Q: The target is the tetracyclin repressor-like C-terminal domain-containing protein from Enterobacteriaceae: MKSRPWEAALENYLSAVAQCFTDKSTPSGCFIICTSSVLAASSEDIAATIKARHAVQEQTLVRFLEIRQQKGEIPAERNIRCLAKYLCCIIQGMSVSARENASYEELMQIVKTTVMLMPQLKKI

The starting nanobody is: EVQLVESGGGVVQPGGSLRLSCVASRIFVFLHDMAWYRQTPGNQRDWLATIEGLGDKNYADSVKGRFTVSRDNAKNTVYLQMNSLRPEDTALYYCRDKNLGYWGQGTLVTVSS

Folding the sequences together gives this model.
């Protein structure tokens, strides 16, 4: 029995994000994405960059979910933009947790919980 | 600033293969839609392949079945595997971050007998 490809893709993506947030060798550009709060930014230029990067991430998730909705894997009535924003909130929360010294293993618990709940989230 | 550096171009005979690499800095390739384009003299850059952040891949009809896009997240690198190369594949090949609009400098591929 094959696992659903899109759930595996989402888990792989979120796992790579968790690794990015906890890897000491993470490039500074990725760390800017990881710090995630526009209100915490030290300048308007930095805040604008963070905001643009967050918008790119949300659009990427929207396109991914739209394709799956078109395939019938997500009900046509489900608001996939809302689901994409929910996932962005999870990612941003993981970023804050990593900055507060959460381990890769702790972030992976969040990732697995998110993926486990996805069947219920896509039905609503 | 985001930098994209392509490599792996060269001279190859028709029917041959090459693998192009694009190493990114200041972004993670798995967070963005990354793409390959090519340009021949006197023409606009043509889209060839995209690998989306969550892994979906798309190809132009002209290269479908011959070219494969992939990536290695640990090396922050996007690849274009080019098989069954033809003389019309001779071009300057570019890596692009489609979300932010950045381009690499390009790597030249020449297919000649």

A: All structures and outcomes here are predicted rather than measured, so real binding may differ.

Q: Numbering each chain sequentially, what does L54I/D56N do to the nanobody?

A: Computed binding goes down. In the starting design, which remains the reference, L54 in CDR2 nestles among target L10, Y13, T60, L61 and F64, while D56 forms a salt bridge with target R68. The mutant has no reliable pose, so its contacts are unknown.

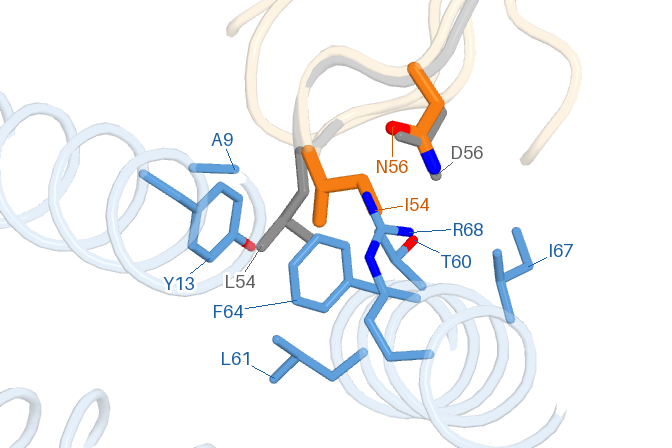
L54I/D56N laid onto the reference pose near target Y13, F64 and R68, with old side chains gray, new ones orange and target residues blue. Throughout, dashed lines are the polar contacts of just the one model drawn; the text goes by what most predictions agree on, which may be fewer bonds.

Q: What about L31I/L54F?

A: This design is predicted to bind more weakly. L31 in CDR1 originally shares target Y13 with L54. Branching at 31 or a ring at 54 might disturb that packing, but the model cannot place the mutant confidently.

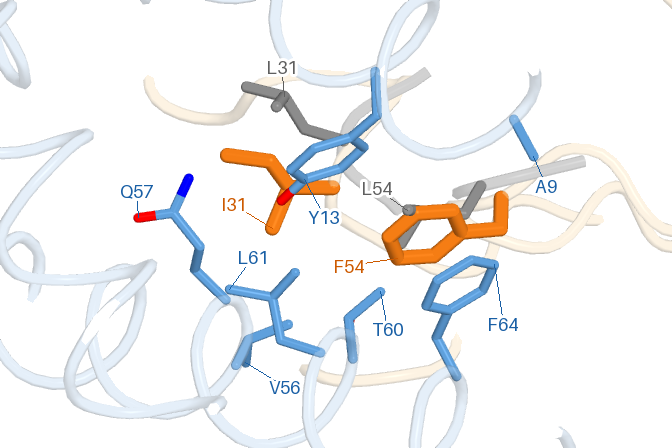
L31I/L54F with target Y13, T60, L61 and F64.

Q: And F30M/H32L, in CDR1?

A: Computed binding is about unchanged, and the reference stays. Binder F30 covers target Y13, A16, V17 and C20, whereas methionine meets N12 and A16. Position 32 leaves target V56, binder F28 loses target T26, and binder L31 gains target V17. Neither replaced ring seems essential.

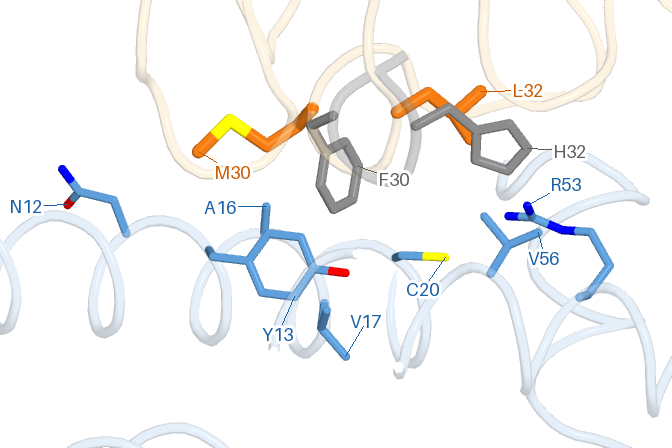
F30M/H32L with target N12, Y13, A16 and V56.

Q: How does L54I/L100M fare?

A: It is predicted to bind more weakly. L100 in CDR3 starts against target R53 and V56, and L54 in its largely hydrophobic patch. Both replacements are nonpolar too, but no dependable pose emerges to show which matters.

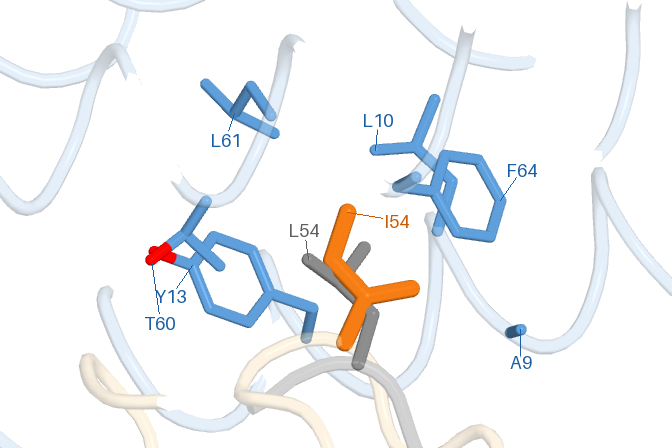
L54I with target L10, Y13, L61 and F64.

Q: What happens with D33T/L54R?

A: Computed binding goes down. Threonine removes the charge that pairs binder D33 with target R63, and arginine puts a charge where leucine meets nonpolar side chains. Either could be costly, though the new pose is too uncertain to say.

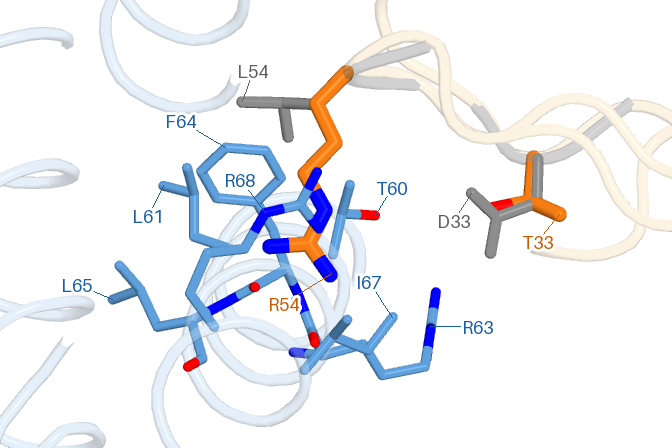
D33T/L54R laid onto the reference pose, with target L61, R63 and F64.

Q: And L54V alone?

A: This design is predicted to bind more weakly. It has no trustworthy pose, but it isolates position 54. Valine is shorter and branches nearer the backbone, so it probably cannot match leucine's reach between the target's helices.

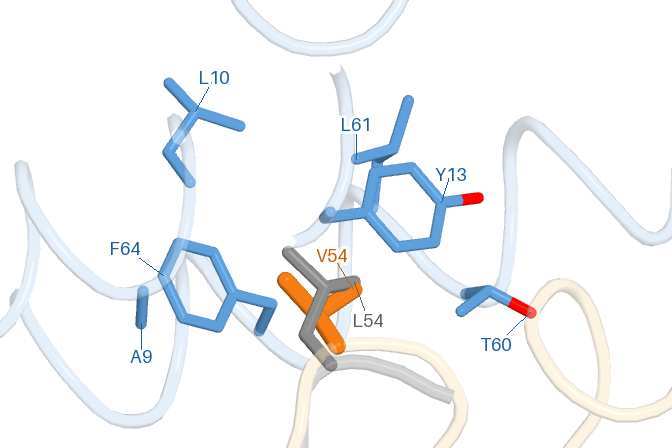
L54V with target L10, Y13, L61 and F64.

Q: What does L100D do?

A: Computed binding goes up, making this the new reference. Leucine rests against target R53 and V56, whereas aspartate forms a salt bridge with R53. Pairing with the arginine's charge appears to be worth more than the packing given up.

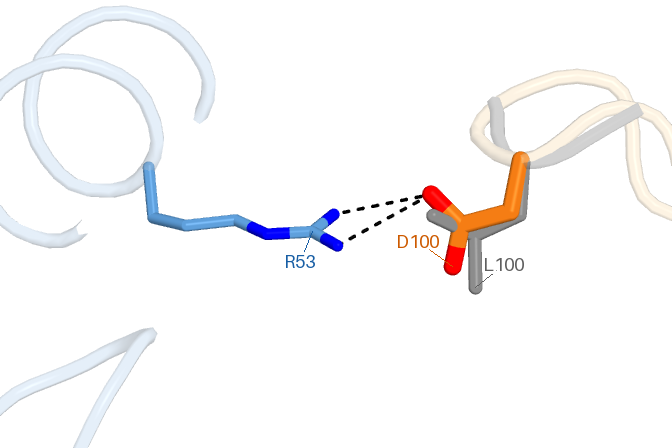
L100D beside target R53, with the old binder laid onto the new pose.

Q: With D100 in place, what about F28N/L54I?

A: The design is predicted to bind much more weakly. Binder F28 lies against target C20, T26 and F31, while asparagine only grazes C20. I54 keeps target L10, Y13 and F64 but loses T60 and L61, and binder F30 loses target Y13. Packing thins at both sites, so neither mutation takes sole blame.

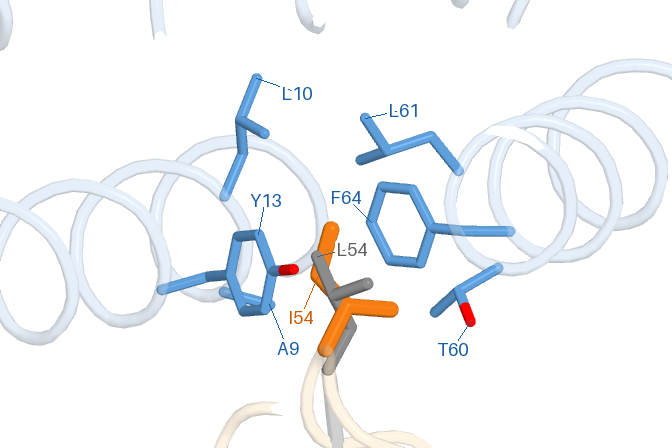
L54I with target Y13, T60, L61 and F64.

Q: And F28V/N99D?

A: Computed binding goes down sharply. Valine removes the ring that meets target C20, T26 and F31, and aspartate adds a charge beside binder D100, where N99 only brushes target V56. Without a credible pose, the cause stays open.

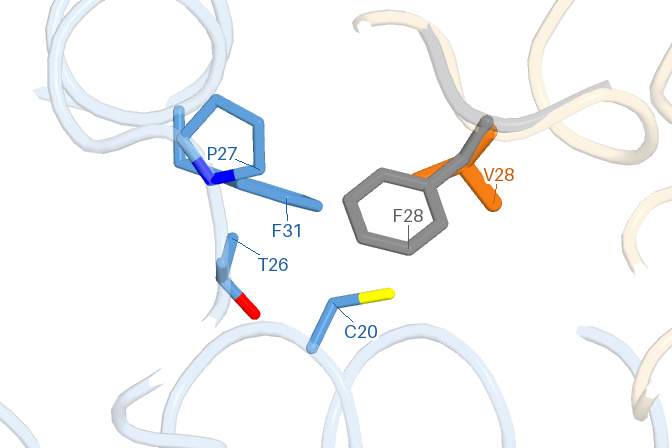
F28V laid onto the reference pose, with target C20, T26 and F31.

Q: What comes of N99G/D100L?

A: It is predicted to bind more weakly. Position 99 skims target V56 either way, while L100 trades the R53 salt bridge for packing on R53 and V56. Binder R26 gains a backbone hydrogen bond to target R53 and binder H32 meets V56, but L54 loses target T60. Given L100D's result, the lost charge pair is the likely cause.

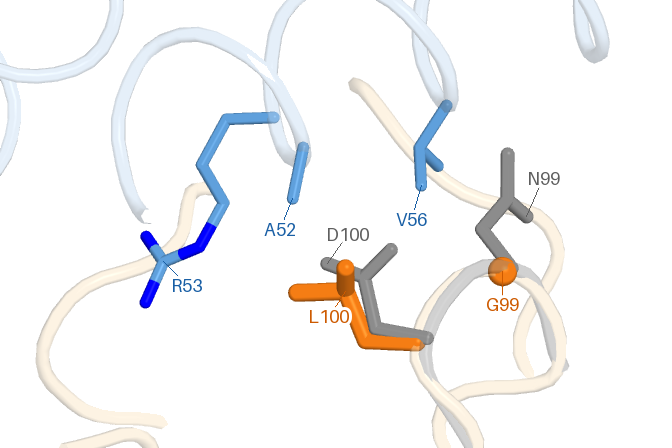
N99G/D100L near target R53 and V56, with the old binder laid onto the new pose.

Q: How about F30S/D56I?

A: Computed binding goes down. Serine keeps only faint contact with target Y13 and A16, where phenylalanine packs broadly. I56 exchanges the salt bridge to target R68 for contact with R63, F64 and I67. The pose also shifts, bringing binder F28 against target Q19 and binder L31 against target A16 and V17.

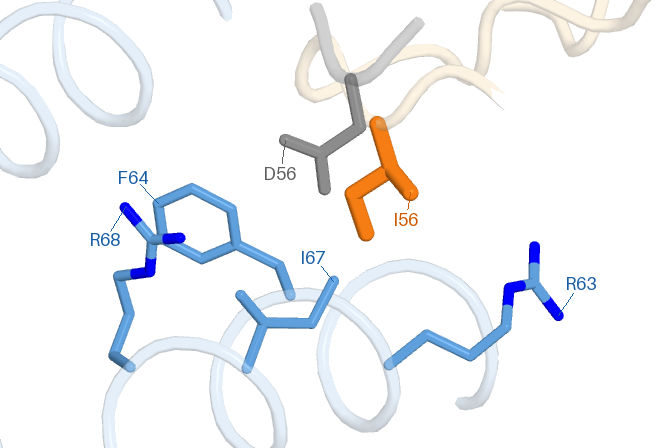
D56I with target R63, F64, I67 and R68.

Q: And D56I by itself?

A: It is predicted to bind much more weakly. Isoleucine again meets target R63, F64 and I67, and binder F30 loses target C20. Nonpolar contact seems a poor substitute for the R68 salt bridge. The previous design's milder loss suggests that F30S cushions it, perhaps by letting CDR1 resettle.

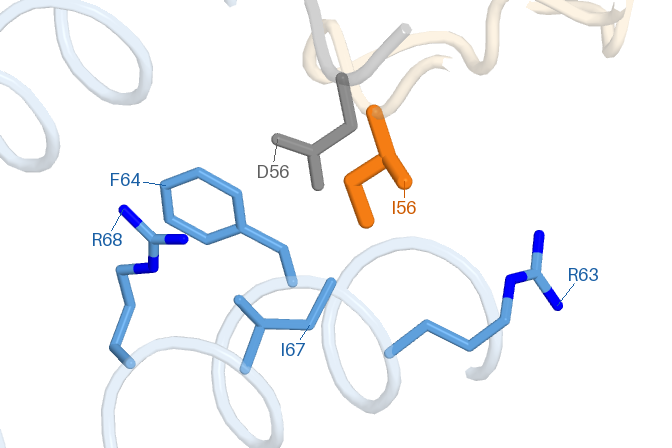
D56I beside target R68, with R63, F64 and I67.

Q: What does R26Q/L31A do?

A: Computed binding holds about level, and neither mutation is kept. Binder R26 has no stable partner, and glutamine merely brushes target P27 and C30. Binder position 31 swaps a light touch on target Y13 for one on I33, so little is gained or lost.

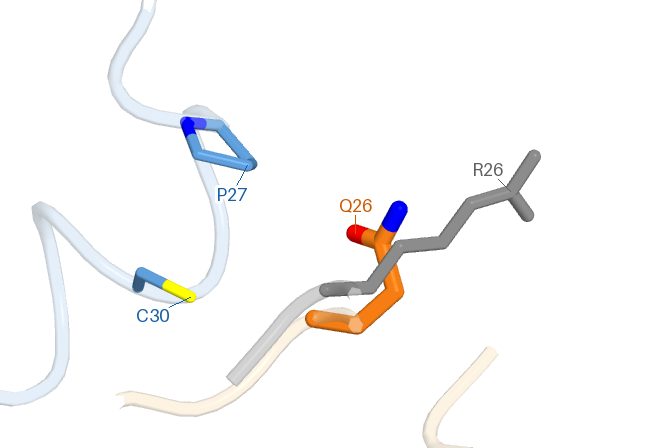
R26Q with target P27 and C30.

Q: And F28R/F30A?

A: This design is predicted to bind more tightly and becomes the reference. R28 gives up target T26 and F31, keeps C20 and adds a salt bridge with D23. A30 hardly reaches target Y13 and A16, but binder L31 now covers target A16, V17 and C20, surface formerly under F30. Both the charge pair and the repacking may contribute.

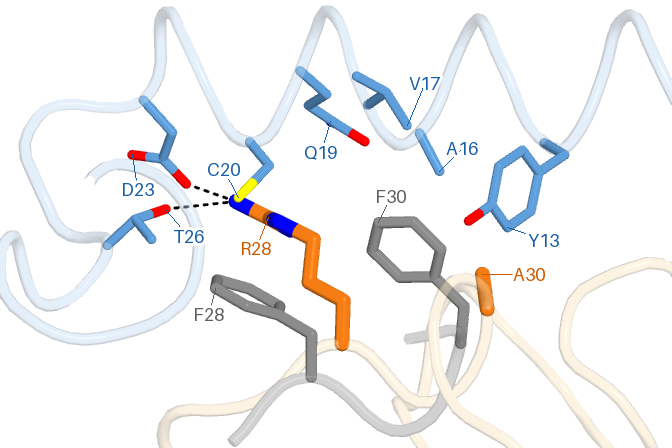
F28R/F30A with target A16, V17, C20 and D23.

Q: From there, what about L31M?

A: Computed binding goes down. Methionine keeps leucine's contacts with target Y13, A16, V17 and C20 and adds I33, so the contacts do not explain the loss. Its more flexible chain may cost more to hold still.

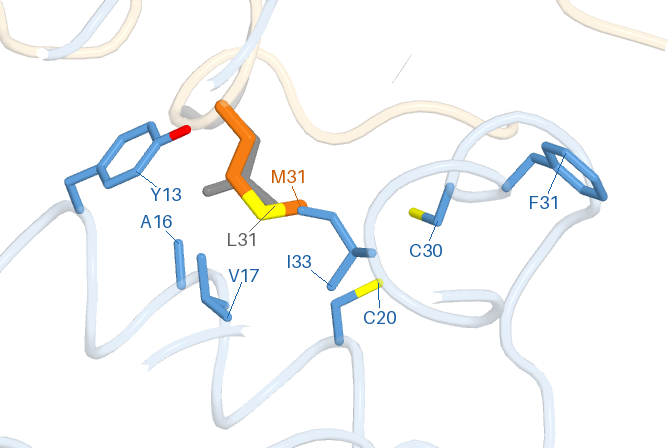
L31M with target Y13, V17, C20 and I33.

Q: How does R28W/D56M fare?

A: It is predicted to bind much more weakly. Tryptophan spreads over target Q19, C20, D23 and F31, and methionine over R63, F64 and I67, but the salt bridges to D23 and R68 both disappear. The loss at 56 echoes D56I, and tryptophan's own effect cannot be separated.

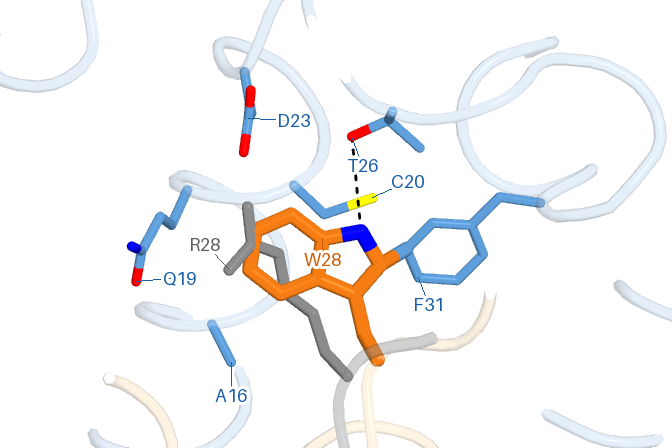
R28W with target Q19, C20, D23 and F31.

Q: And R26M?

A: Computed binding is essentially the same, so the reference keeps R26. Both side chains lean on target P27, suggesting that this contact needs no charge.

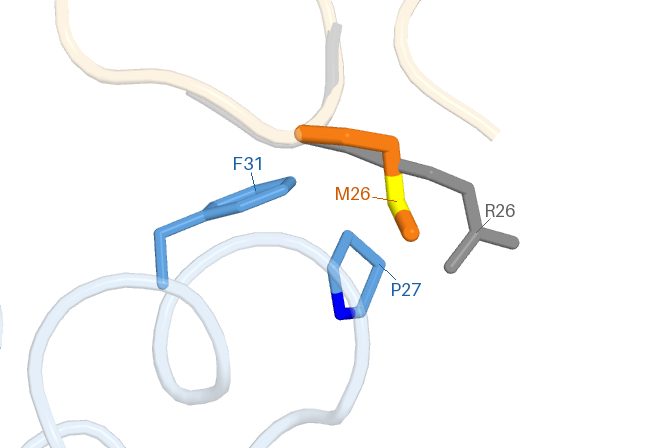
R26M with target P27 and F31.

Q: What happens with A30I/D100E?

A: Computed binding goes up, and both mutations enter the reference. Where alanine only grazes the target helix, isoleucine sits against N12, Y13 and A16. The longer glutamate keeps the salt bridge with target R53 and also packs against it, while binder R28 gains a hydrogen bond to target Q19. Either mutation, or both, could be responsible.

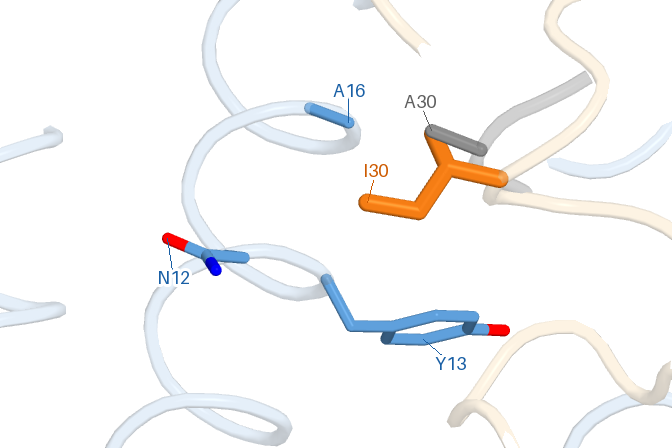
A30I with target N12, Y13 and A16.

Q: What does L54V do in this setting?

A: The design is predicted to bind much more weakly. Valine retains target Y13, T60 and F64 but loses L10 and L61, consistent with its shorter reach. In CDR1, R28 loses its hydrogen bond to target Q19 and I30 leaves target Y13, so L54 may help seat the whole nanobody.

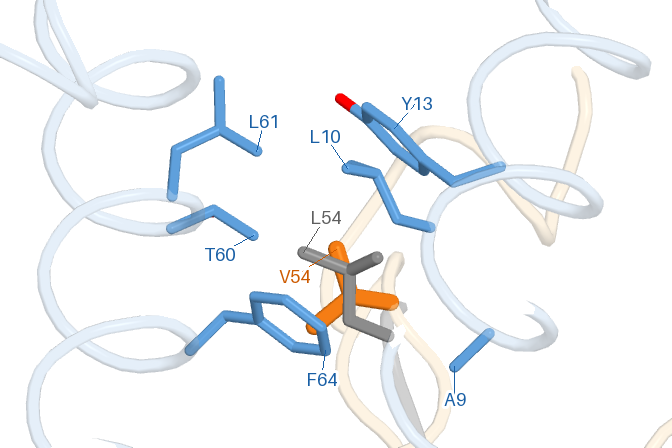
L54V with target L10, Y13, T60, L61 and F64.

Q: Which design comes out best overall?

A: The one carrying F28R/F30I/L100E, which is predicted to bind much more tightly than the start and has a confidently modelled interface: EVQLVESGGGVVQPGGSLRLSCVASRIRVILHDMAWYRQTPGNQRDWLATIEGLGDKNYADSVKGRFTVSRDNAKNTVYLQMNSLRPEDTALYYCRDKNEGYWGQGTLVTVSS

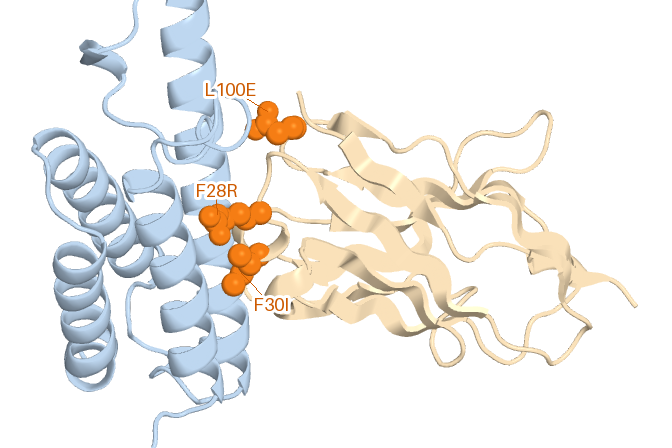
The final complex, with the target pale blue, the binder pale orange and the side chains changed by F28R/F30I/L100E as orange spheres.

Q: What does this target want from a binder?

A: The predictions favor a hydrophobic core with matched charges around it. Binder L54 fills the patch formed by target L10, Y13, T60, L61 and F64, while binder I30 and L31 cover target Y13 and A16. The target's arginines call for acidic partners: D56 for R68, D33 and E52 for R63, and glutamate or aspartate at 100 for R53. Of these, 56 and 100 have support from single mutations. Binder R28 supplies the opposite charge for target D23 and a hydrogen bond to Q19. Binder position 26, which bonds to target C30 backbone to backbone, appears tolerant.

The predictions argue against replacing L54, even with a similar side chain, against methionine at 31, and against trading salt bridges for nonpolar contact, especially at 56.